Fitting a minibinder to the greasy helices of a PE domain

A surface made mostly of leucine, isoleucine, valine and alanine offers a binder few hydrogen bonds and no charges to pair with. The chemical problem is to recognize one oily patch with so little polar guidance. Here that patch lies mainly along the helices of a PE domain-containing protein from Mycolicibacterium, and the binder is a 90-residue miniprotein that meets it with two helices, strands and loops. All structures and binding effects here are computed by a model rather than measured.

Target sequence: MKVTVQIAGTIAYGLLDTTAGVIKLVGQYISTIPVIGPPIGNVFIAVADATQNVAYAVARATHVGPYSTSG

Starting binder: SKLEKKLKKPLKFAEEAEKKLKELEEKLKTAKEEDIPILAANFHIDVMDLMKKYLPDFVDTHEDVVIKDKNGNVLYTFHVDIKIKPGANN

Here is the predicted structure of the unmutated complex.
């Protein structure tokens, strides 16, 4: 049912988008650590971007529009 | 150094979170519509648990989130509140 799919997709998108944002925030903070921070922070950002891509795929499949800006 | 030791756990977090993400991706390939929010919620919970395990020096996590099914039944409630701790530097 279209209404059920849209509601489920909005919840799923929100959870995935929030999770990606948290991972990216921590990664950005880690990147401020001299010398060894940036390589580790970059791994966090890569995982966050991959999570965000899953969030977009869920939004597309469930017919909900993303309201967040791309990271 | 103490800084390198402080970053061992964050690396482990990233590895485990990516593993959980890949598991989610596989489950989503065959997921029914009604299962998608549950899978997303389980992934979110798994990542928050990984943060508690591997990032205690970097974050405090608290947030009130209530996830319900299509009938309004509560599937789970959890707390997440993200604060970056200043103790990451020496």
């Amino acid at each position: 049912m279209k209404v059920t799919v849209q509601i489920a997709g909005t919840i799923a998108y929100g959870l995935l988008d929030t999770t990606a944002g948290v991972i990216k925030l921590v990664g950005q903070y880690i990147s401020t650590i001299p010398v060894i921070g940036p390589p580790i922070g970059n791994v966090f950002i890569a995982v966050a971007d991959a999570t965000q891509n899953v969030a977009y795929a869920v939004a597309r499949a469930t017919h909900v529009g993303p309201y967040s800006t791309s990271g | 150094s103490k800084l390198e030791k402080k970053l061992k756990k964050p690396l482990k977090f990233a590895e485990e979170a990516e593993k959980k993400l890949k598991e989610l991706e596989e489950k989503l390939k065959t997921a029914k519509e009604e299962d998608i929010p549950i899978l997303a919620a389980n992934f979110h919970i798994d990542v928050m648990d990984l943060m508690k395990k591997y990032l205690p020096d970097f974050v405090d996590t608290h947030e009130d989130v209530v996830i319900k099914d299509k009938n309004g039944n509560v599937l789970y409630t959890f707390h997440v509140d993200i604060k970056i701790k200043p103790g990451a530097n020496n």

Each variant is built from the incumbent, the best design so far, and compared with it. Only a predicted gain carries substitutions forward. Residues belong to the binder unless marked as the target's.

What do Glu33Pro, Tyr76Phe and Ile84Leu do to the starting design?

Result: A predicted gain, making this variant the incumbent. On the second strand, Leu84 keeps target Tyr29 and trades target Val26 for Leu25, while nearby Asn89 picks up target Tyr29 and a hydrogen bond to target Thr32. Pro33 meets target Val5 as glutamate did, and Phe76 has no stable partner. The strand may sit better, but no substitution can be credited alone.

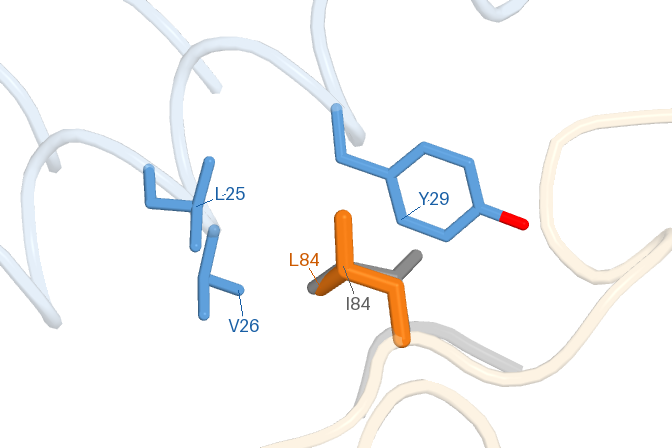
Ile84Leu, with the old side chain gray, the new one orange, and target Leu25, Val26 and Tyr29 blue. Throughout, dashed lines are the polar contacts of just the one model drawn; the discussion ignores those that don't recur across predictions.

How do Leu7Thr, Leu24Arg and Lys85Arg fare?

Result: The predicted loss is large. In the first helix, Thr7 still reaches target Ile36 and Ile40 but offers them less hydrocarbon. Arg24 loses leucine's light touch on target Leu16 and Val54, and Arg85 drops the backbone hydrogen bond to target Tyr29. Added polarity beside oily surfaces is a plausible cause.

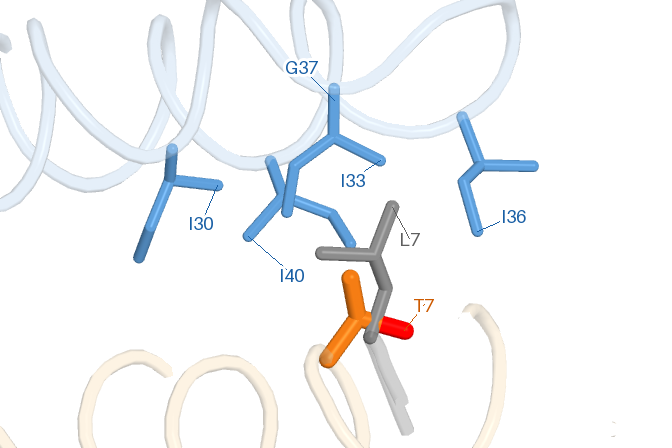
Leu7Thr beside target Ile33, Ile36 and Ile40.

What about Glu25Arg with Ala40Arg?

Result: This pair gives a large predicted loss, and the model cannot place the binder reliably. Glu25 lay against target Val54, and Ala40, in the second helix, nestled among target Ala12, Leu15 and Leu16. A long, charged arginine probably cannot fit that nonpolar niche.

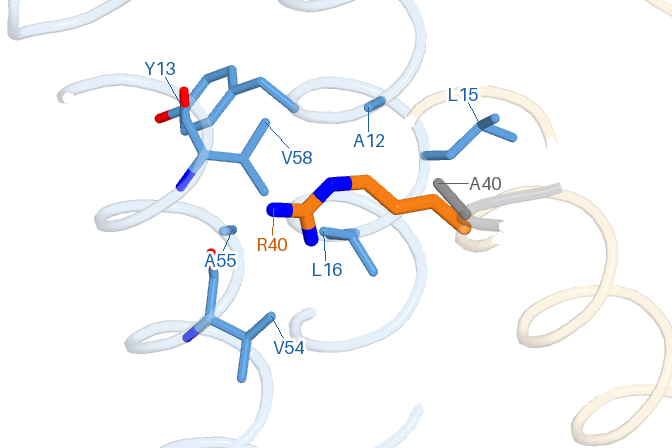
Ala40Arg laid onto the incumbent's pose, near target Ala12, Leu15 and Leu16.

Do Pro10Ala, Phe78Met and Ala88Leu change anything?

Result: Predicted binding is essentially unchanged, so the incumbent stays. Ala10 keeps target Phe44 but leaves target Ile30. Met78 adds target Thr18 and Leu88 adds target Ile33, while Phe58 withdraws from target Tyr29 and Ile33. These exchanges may simply cancel.

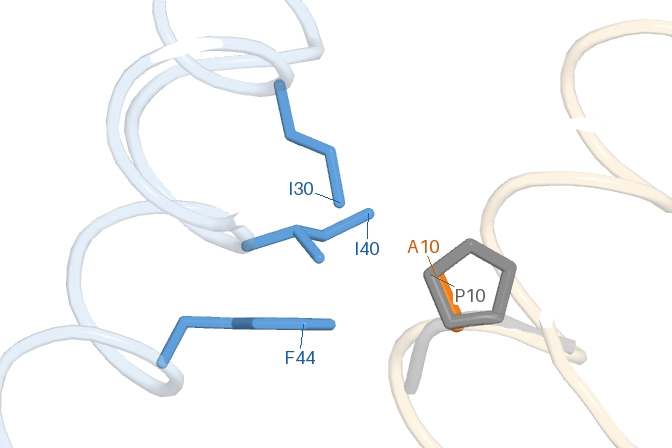
Pro10Ala beside target Ile30, Ile40 and Phe44.

What follows from Phe13Ile and Glu25Leu?

Result: A large predicted loss, with no dependable binding arrangement. In the first helix, Phe13 had bridged target Ile23 and Phe44, a gap that shorter, branched isoleucine may fail to span. The change at position 25, beside target Val54, could also contribute.

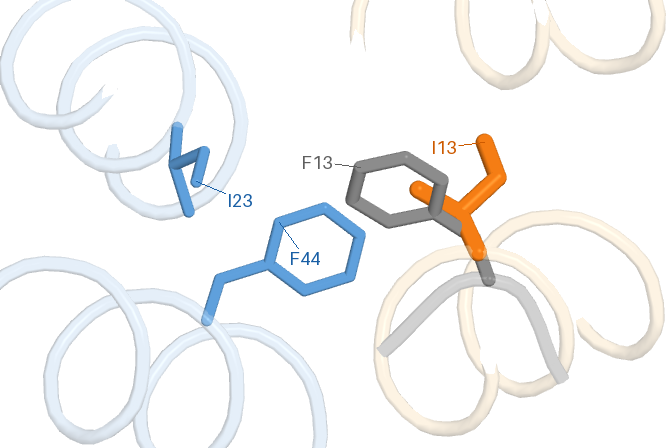
Phe13Ile with target Ile23 and Phe44.

How does the interface take Leu11Ile and Met51Leu?

Result: It suffers a large predicted loss. Ile11 retains target Ile40, but where Met51 in the second helix rested on target Val22 and Ile23, leucine only grazes target Val22 and Val26. Methionine's flexible, unbranched chain may reach where leucine cannot, despite their similar size.

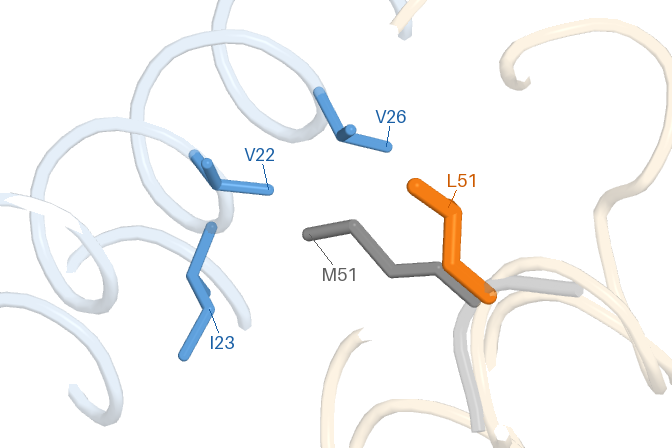
Met51Leu near target Val22, Ile23 and Val26.

What happens when Pro10Ala comes with Ile82Val and Gly87Ile?

Result: The trio brings a predicted gain and is carried forward. Loop residue Gly87 hardly reached target Tyr29, whereas isoleucine covers both that ring and target Ile33. Val82 keeps target Val22, and Ala10 behaves as before. The newly buried hydrocarbon at 87 is an attractive explanation, though it is not tested alone.

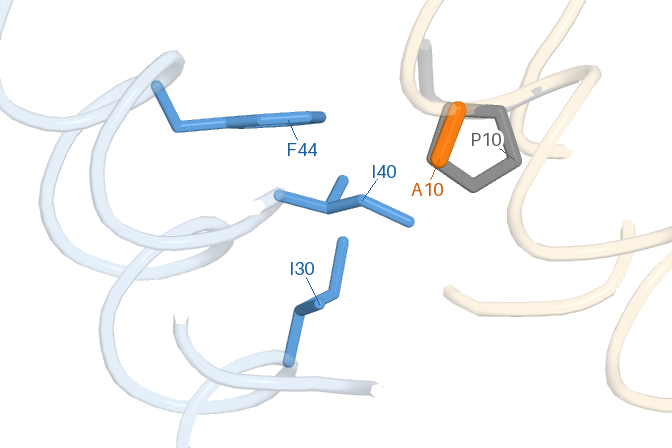
Pro10Ala among target Ile30, Ile40 and Phe44.

Where do Leu3Trp, Glu18Phe and Val80Glu lead?

Result: The prediction stays level. Trp3 holds target Ile33 but gives up target Ile36, while Phe18 firms up a faint contact with target Val47. Glu80 loses only a marginal touch on target Val22, perhaps explaining why a charge is tolerated.

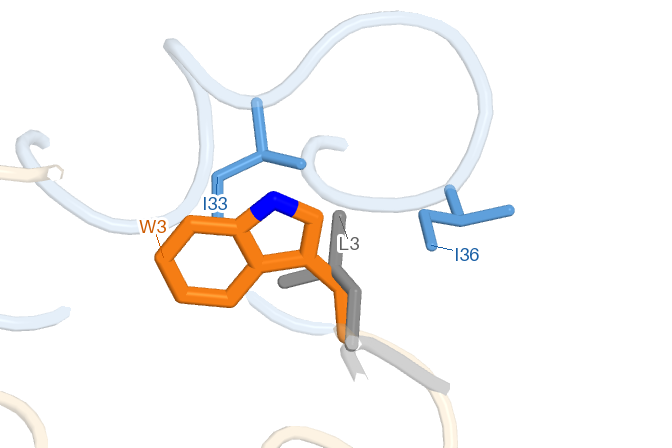
Leu3Trp beside target Ile33 and Ile36.

And Leu7Tyr, Leu24Ile and Leu84Asn?

Result: The model predicts a large loss. Leu7 lay across target Ile33, Ile36 and Ile40, and tyrosine keeps only the last. Polar Asn84 leaves target Leu25 and scarcely meets target Tyr29, while position 24 remains peripheral. Poorer nonpolar packing at both 7 and 84 is the likely cost.

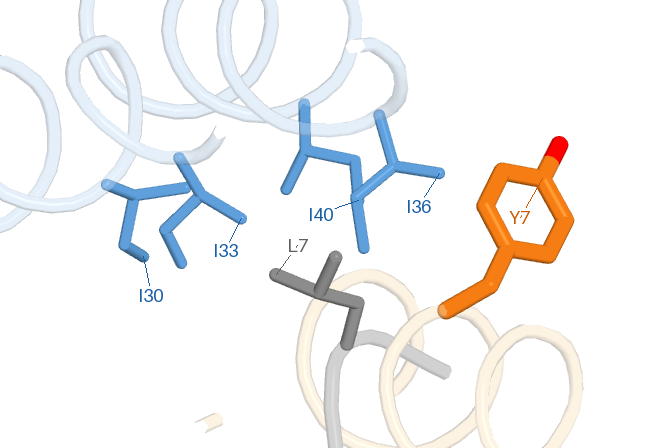
Leu7Tyr near target Ile33, Ile36 and Ile40.

What is the effect of Ile36Met and Thr77Glu?

Result: A predicted gain, and both join the incumbent. In the second helix, Met36 brushes target Ala12 and Val58 as isoleucine did, and extends lightly to target Ala61 and Thr62. Elsewhere, Leu28 gains target Val58 and Val82 gains target Leu25. Methionine's reach may help, although Glu77, with no lasting target contact, could act indirectly.

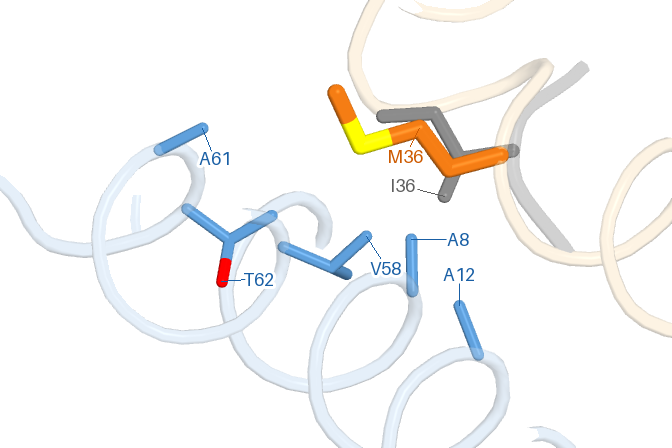
Ile36Met with target Ala12, Val58, Ala61 and Thr62.

How do Glu15Asp, Met36Ile and Ile87Gly compare?

Result: They produce a predicted loss. Ile36 falls short of target Ala61 and Thr62, and Gly87 gives up target Ile33 and most of its hold on target Tyr29. Position 15 stays off the interface. This suggests that Met36, Ile87 or both are useful, without separating them.

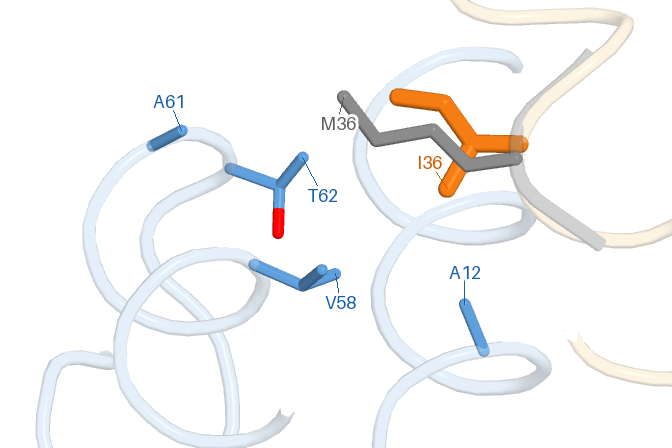
Met36Ile with target Ala12, Val58, Ala61 and Thr62.

What comes of Leu39Ala and Asn42Asp?

Result: No appreciable change is predicted. Neither second-helix position engages the target consistently, before or after, which probably explains the tolerance.

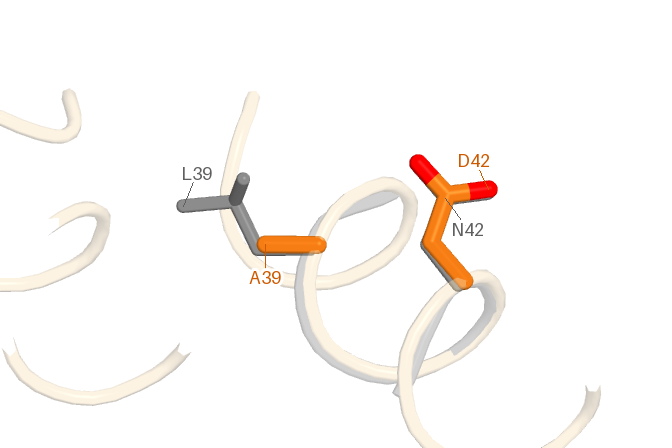
Leu39Ala and Asn42Asp, with no target residue close enough to draw.

What do Thr61Val and Phe78Gln bring?

Result: Neither a predicted gain nor a loss. Position 61 stays clear of the target, and Gln78 on the second strand meets target Leu15 and Thr18 just as phenylalanine did. Together with the methionine variant, this suggests that the ring is dispensable.

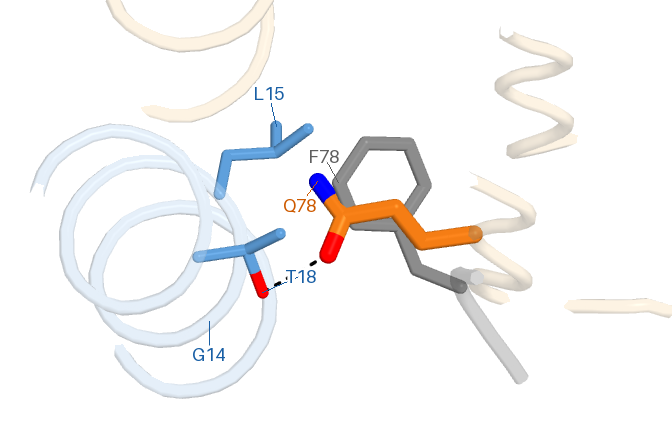
Phe78Gln beside target Gly14, Leu15 and Thr18.

How does Met51Leu fare alongside Thr61Ile and Leu84Pro?

Result: The outcome is a predicted loss. Leu51 again loses target Ile23 and only skims target Val22 and Val26. Ile61 makes no stable contact, and Pro84 keeps target Tyr29, though proline may strain a strand. Suspicion of Leu51 grows, but it has never been changed alone.

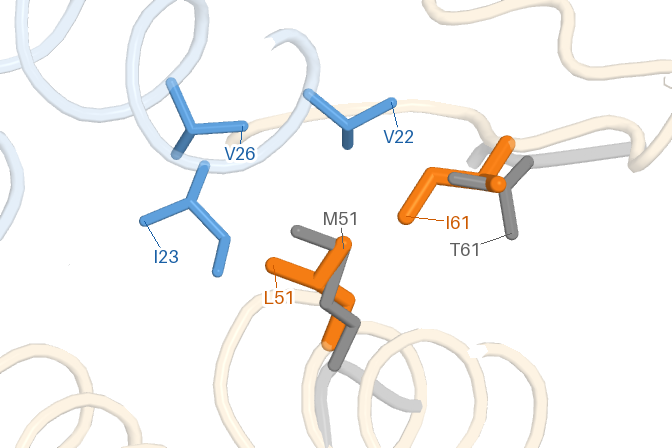
Met51Leu and Thr61Ile, with target Val22, Ile23 and Val26.

What about Ala14Trp, Phe76Ile and Val80Tyr?

Result: A predicted loss. In the first helix, Trp14 adds target Val43 and Val47 to alanine's contact with target Phe44. Ile76 keeps target Ile11, but Tyr80 loses target Val22, and its strand neighbors shed contacts too. The larger rings may disturb the surrounding fit more than they add.

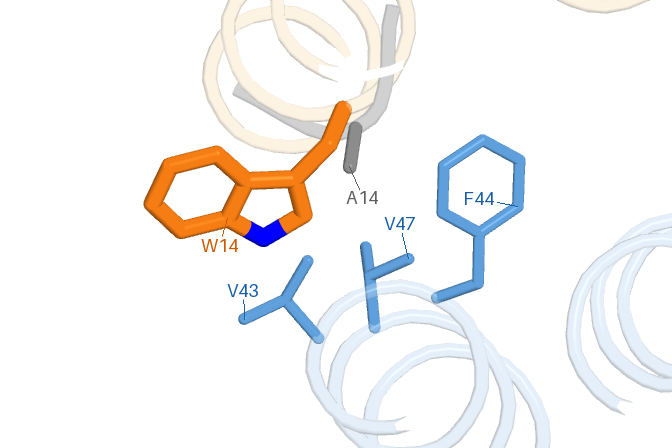
Ala14Trp near target Val43, Phe44 and Val47.

How does the design respond to Leu24Phe, Ala40Leu and Met48Gly?

Result: With a large predicted loss. Phe24 settles onto target Leu16 and Val54, and Leu40 adds target Ile11, yet Pro37 leaves target Ala8 and Ile11, and Gly48 loses target Val22. Leucine may wedge the helices apart, and flexible glycine may weaken the binder's own helix.

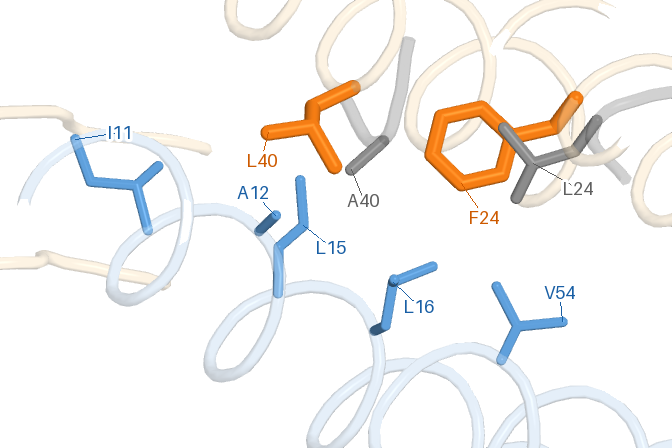
Ala40Leu and Leu24Phe, with target Ile11, Ala12, Leu15, Leu16 and Val54.

What happens with Leu7Ala, Ala10Leu and Phe13Tyr?

Result: The model returns a predicted loss. Ala7 loses target Ile33 and barely reaches target Ile36 and Ile40, while Tyr13 keeps target Phe44 but loses target Ile23. Leu10 gains target Ile30 and Ile40, apparently too little to compensate.

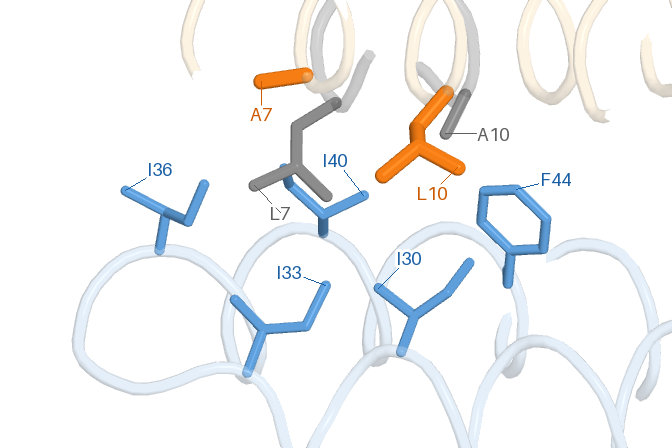
Ala10Leu and Leu7Ala among target Ile30, Ile33, Ile36, Ile40 and Phe44.

Where do Ala17Met, Pro37Phe and Lys85Tyr take the design?

Result: To a large predicted loss. Phe37 retains target Ala8 and Ile11, and Tyr85 preserves the backbone hydrogen bond to target Tyr29. Met17 now presses on target Ile23 and Val47, while Phe13 loses target Ile23. Crowding is possible, but the contacts do not explain the size of the loss.

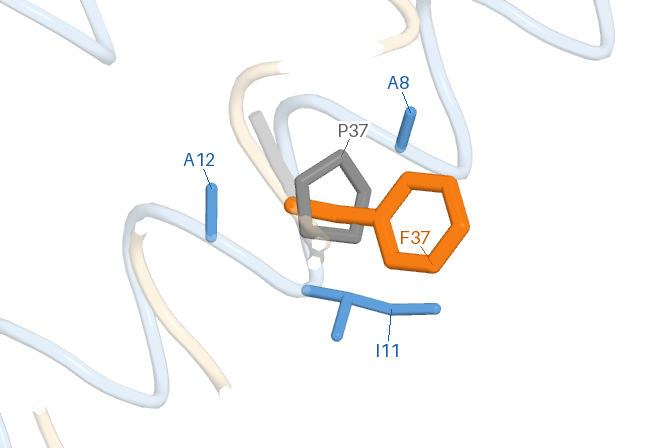
Pro37Phe beside target Ala8, Ile11 and Ala12.

What do Pro56Ser and Val80Leu do?

Result: Predicted binding holds about steady. Loop position 56 has no regular target partner, and Leu80 sits more loosely than valine on target Thr18 and Val22. Close packing at this strand position seems to matter little.

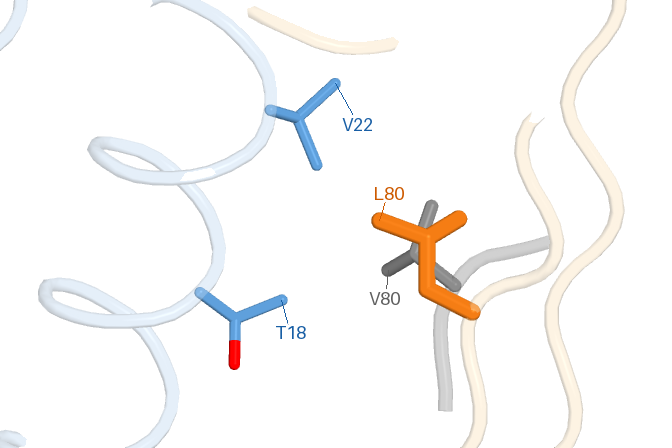
Val80Leu near target Thr18 and Val22.

The best design overall carries Pro10Ala, Glu33Pro, Ile36Met, Tyr76Phe, Thr77Glu, Ile82Val, Ile84Leu and Gly87Ile. It shows a large predicted gain over the start, and its interface is modelled with confidence.

Final binder: SKLEKKLKKALKFAEEAEKKLKELEEKLKTAKPEDMPILAANFHIDVMDLMKKYLPDFVDTHEDVVIKDKNGNVLFEFHVDVKLKPIANN

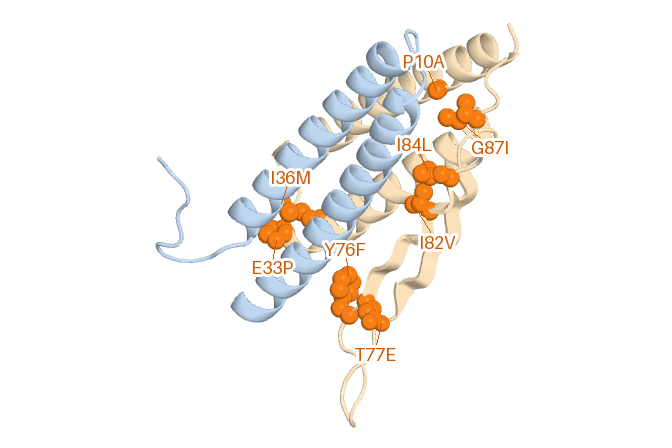
The final complex, with the target pale blue, the binder pale orange and side chains that differ from the start as orange spheres.

For this target, the predictions favor nonpolar side chains matched to the available space, though every assignment is inferred from grouped substitutions. In the first helix, they favor leucine at 7 against target Ile33, Ile36 and Ile40, and phenylalanine at 13 across target Ile23 and Phe44. In the second, they favor small alanine at 40 and flexible methionine at 36 and 51. Leu21, Phe43, Val47 and His44, which hydrogen-bonds to target Thr19, also line the interface but are never varied. Around target Tyr29, the preferred arrangement has aliphatic side chains at 84 and 87 and a backbone hydrogen bond from 85.

Positions 39, 42, 56 and 78 appear forgiving. The predictions disfavor variants that put polar groups at 7, 13 or 84, shrink 7 or 87, introduce branched aliphatic chains at 13 or 51, or add bulk at 14, 17, 37 or 40. Even on so greasy a site, extra hydrocarbon is expected to help only where it fits.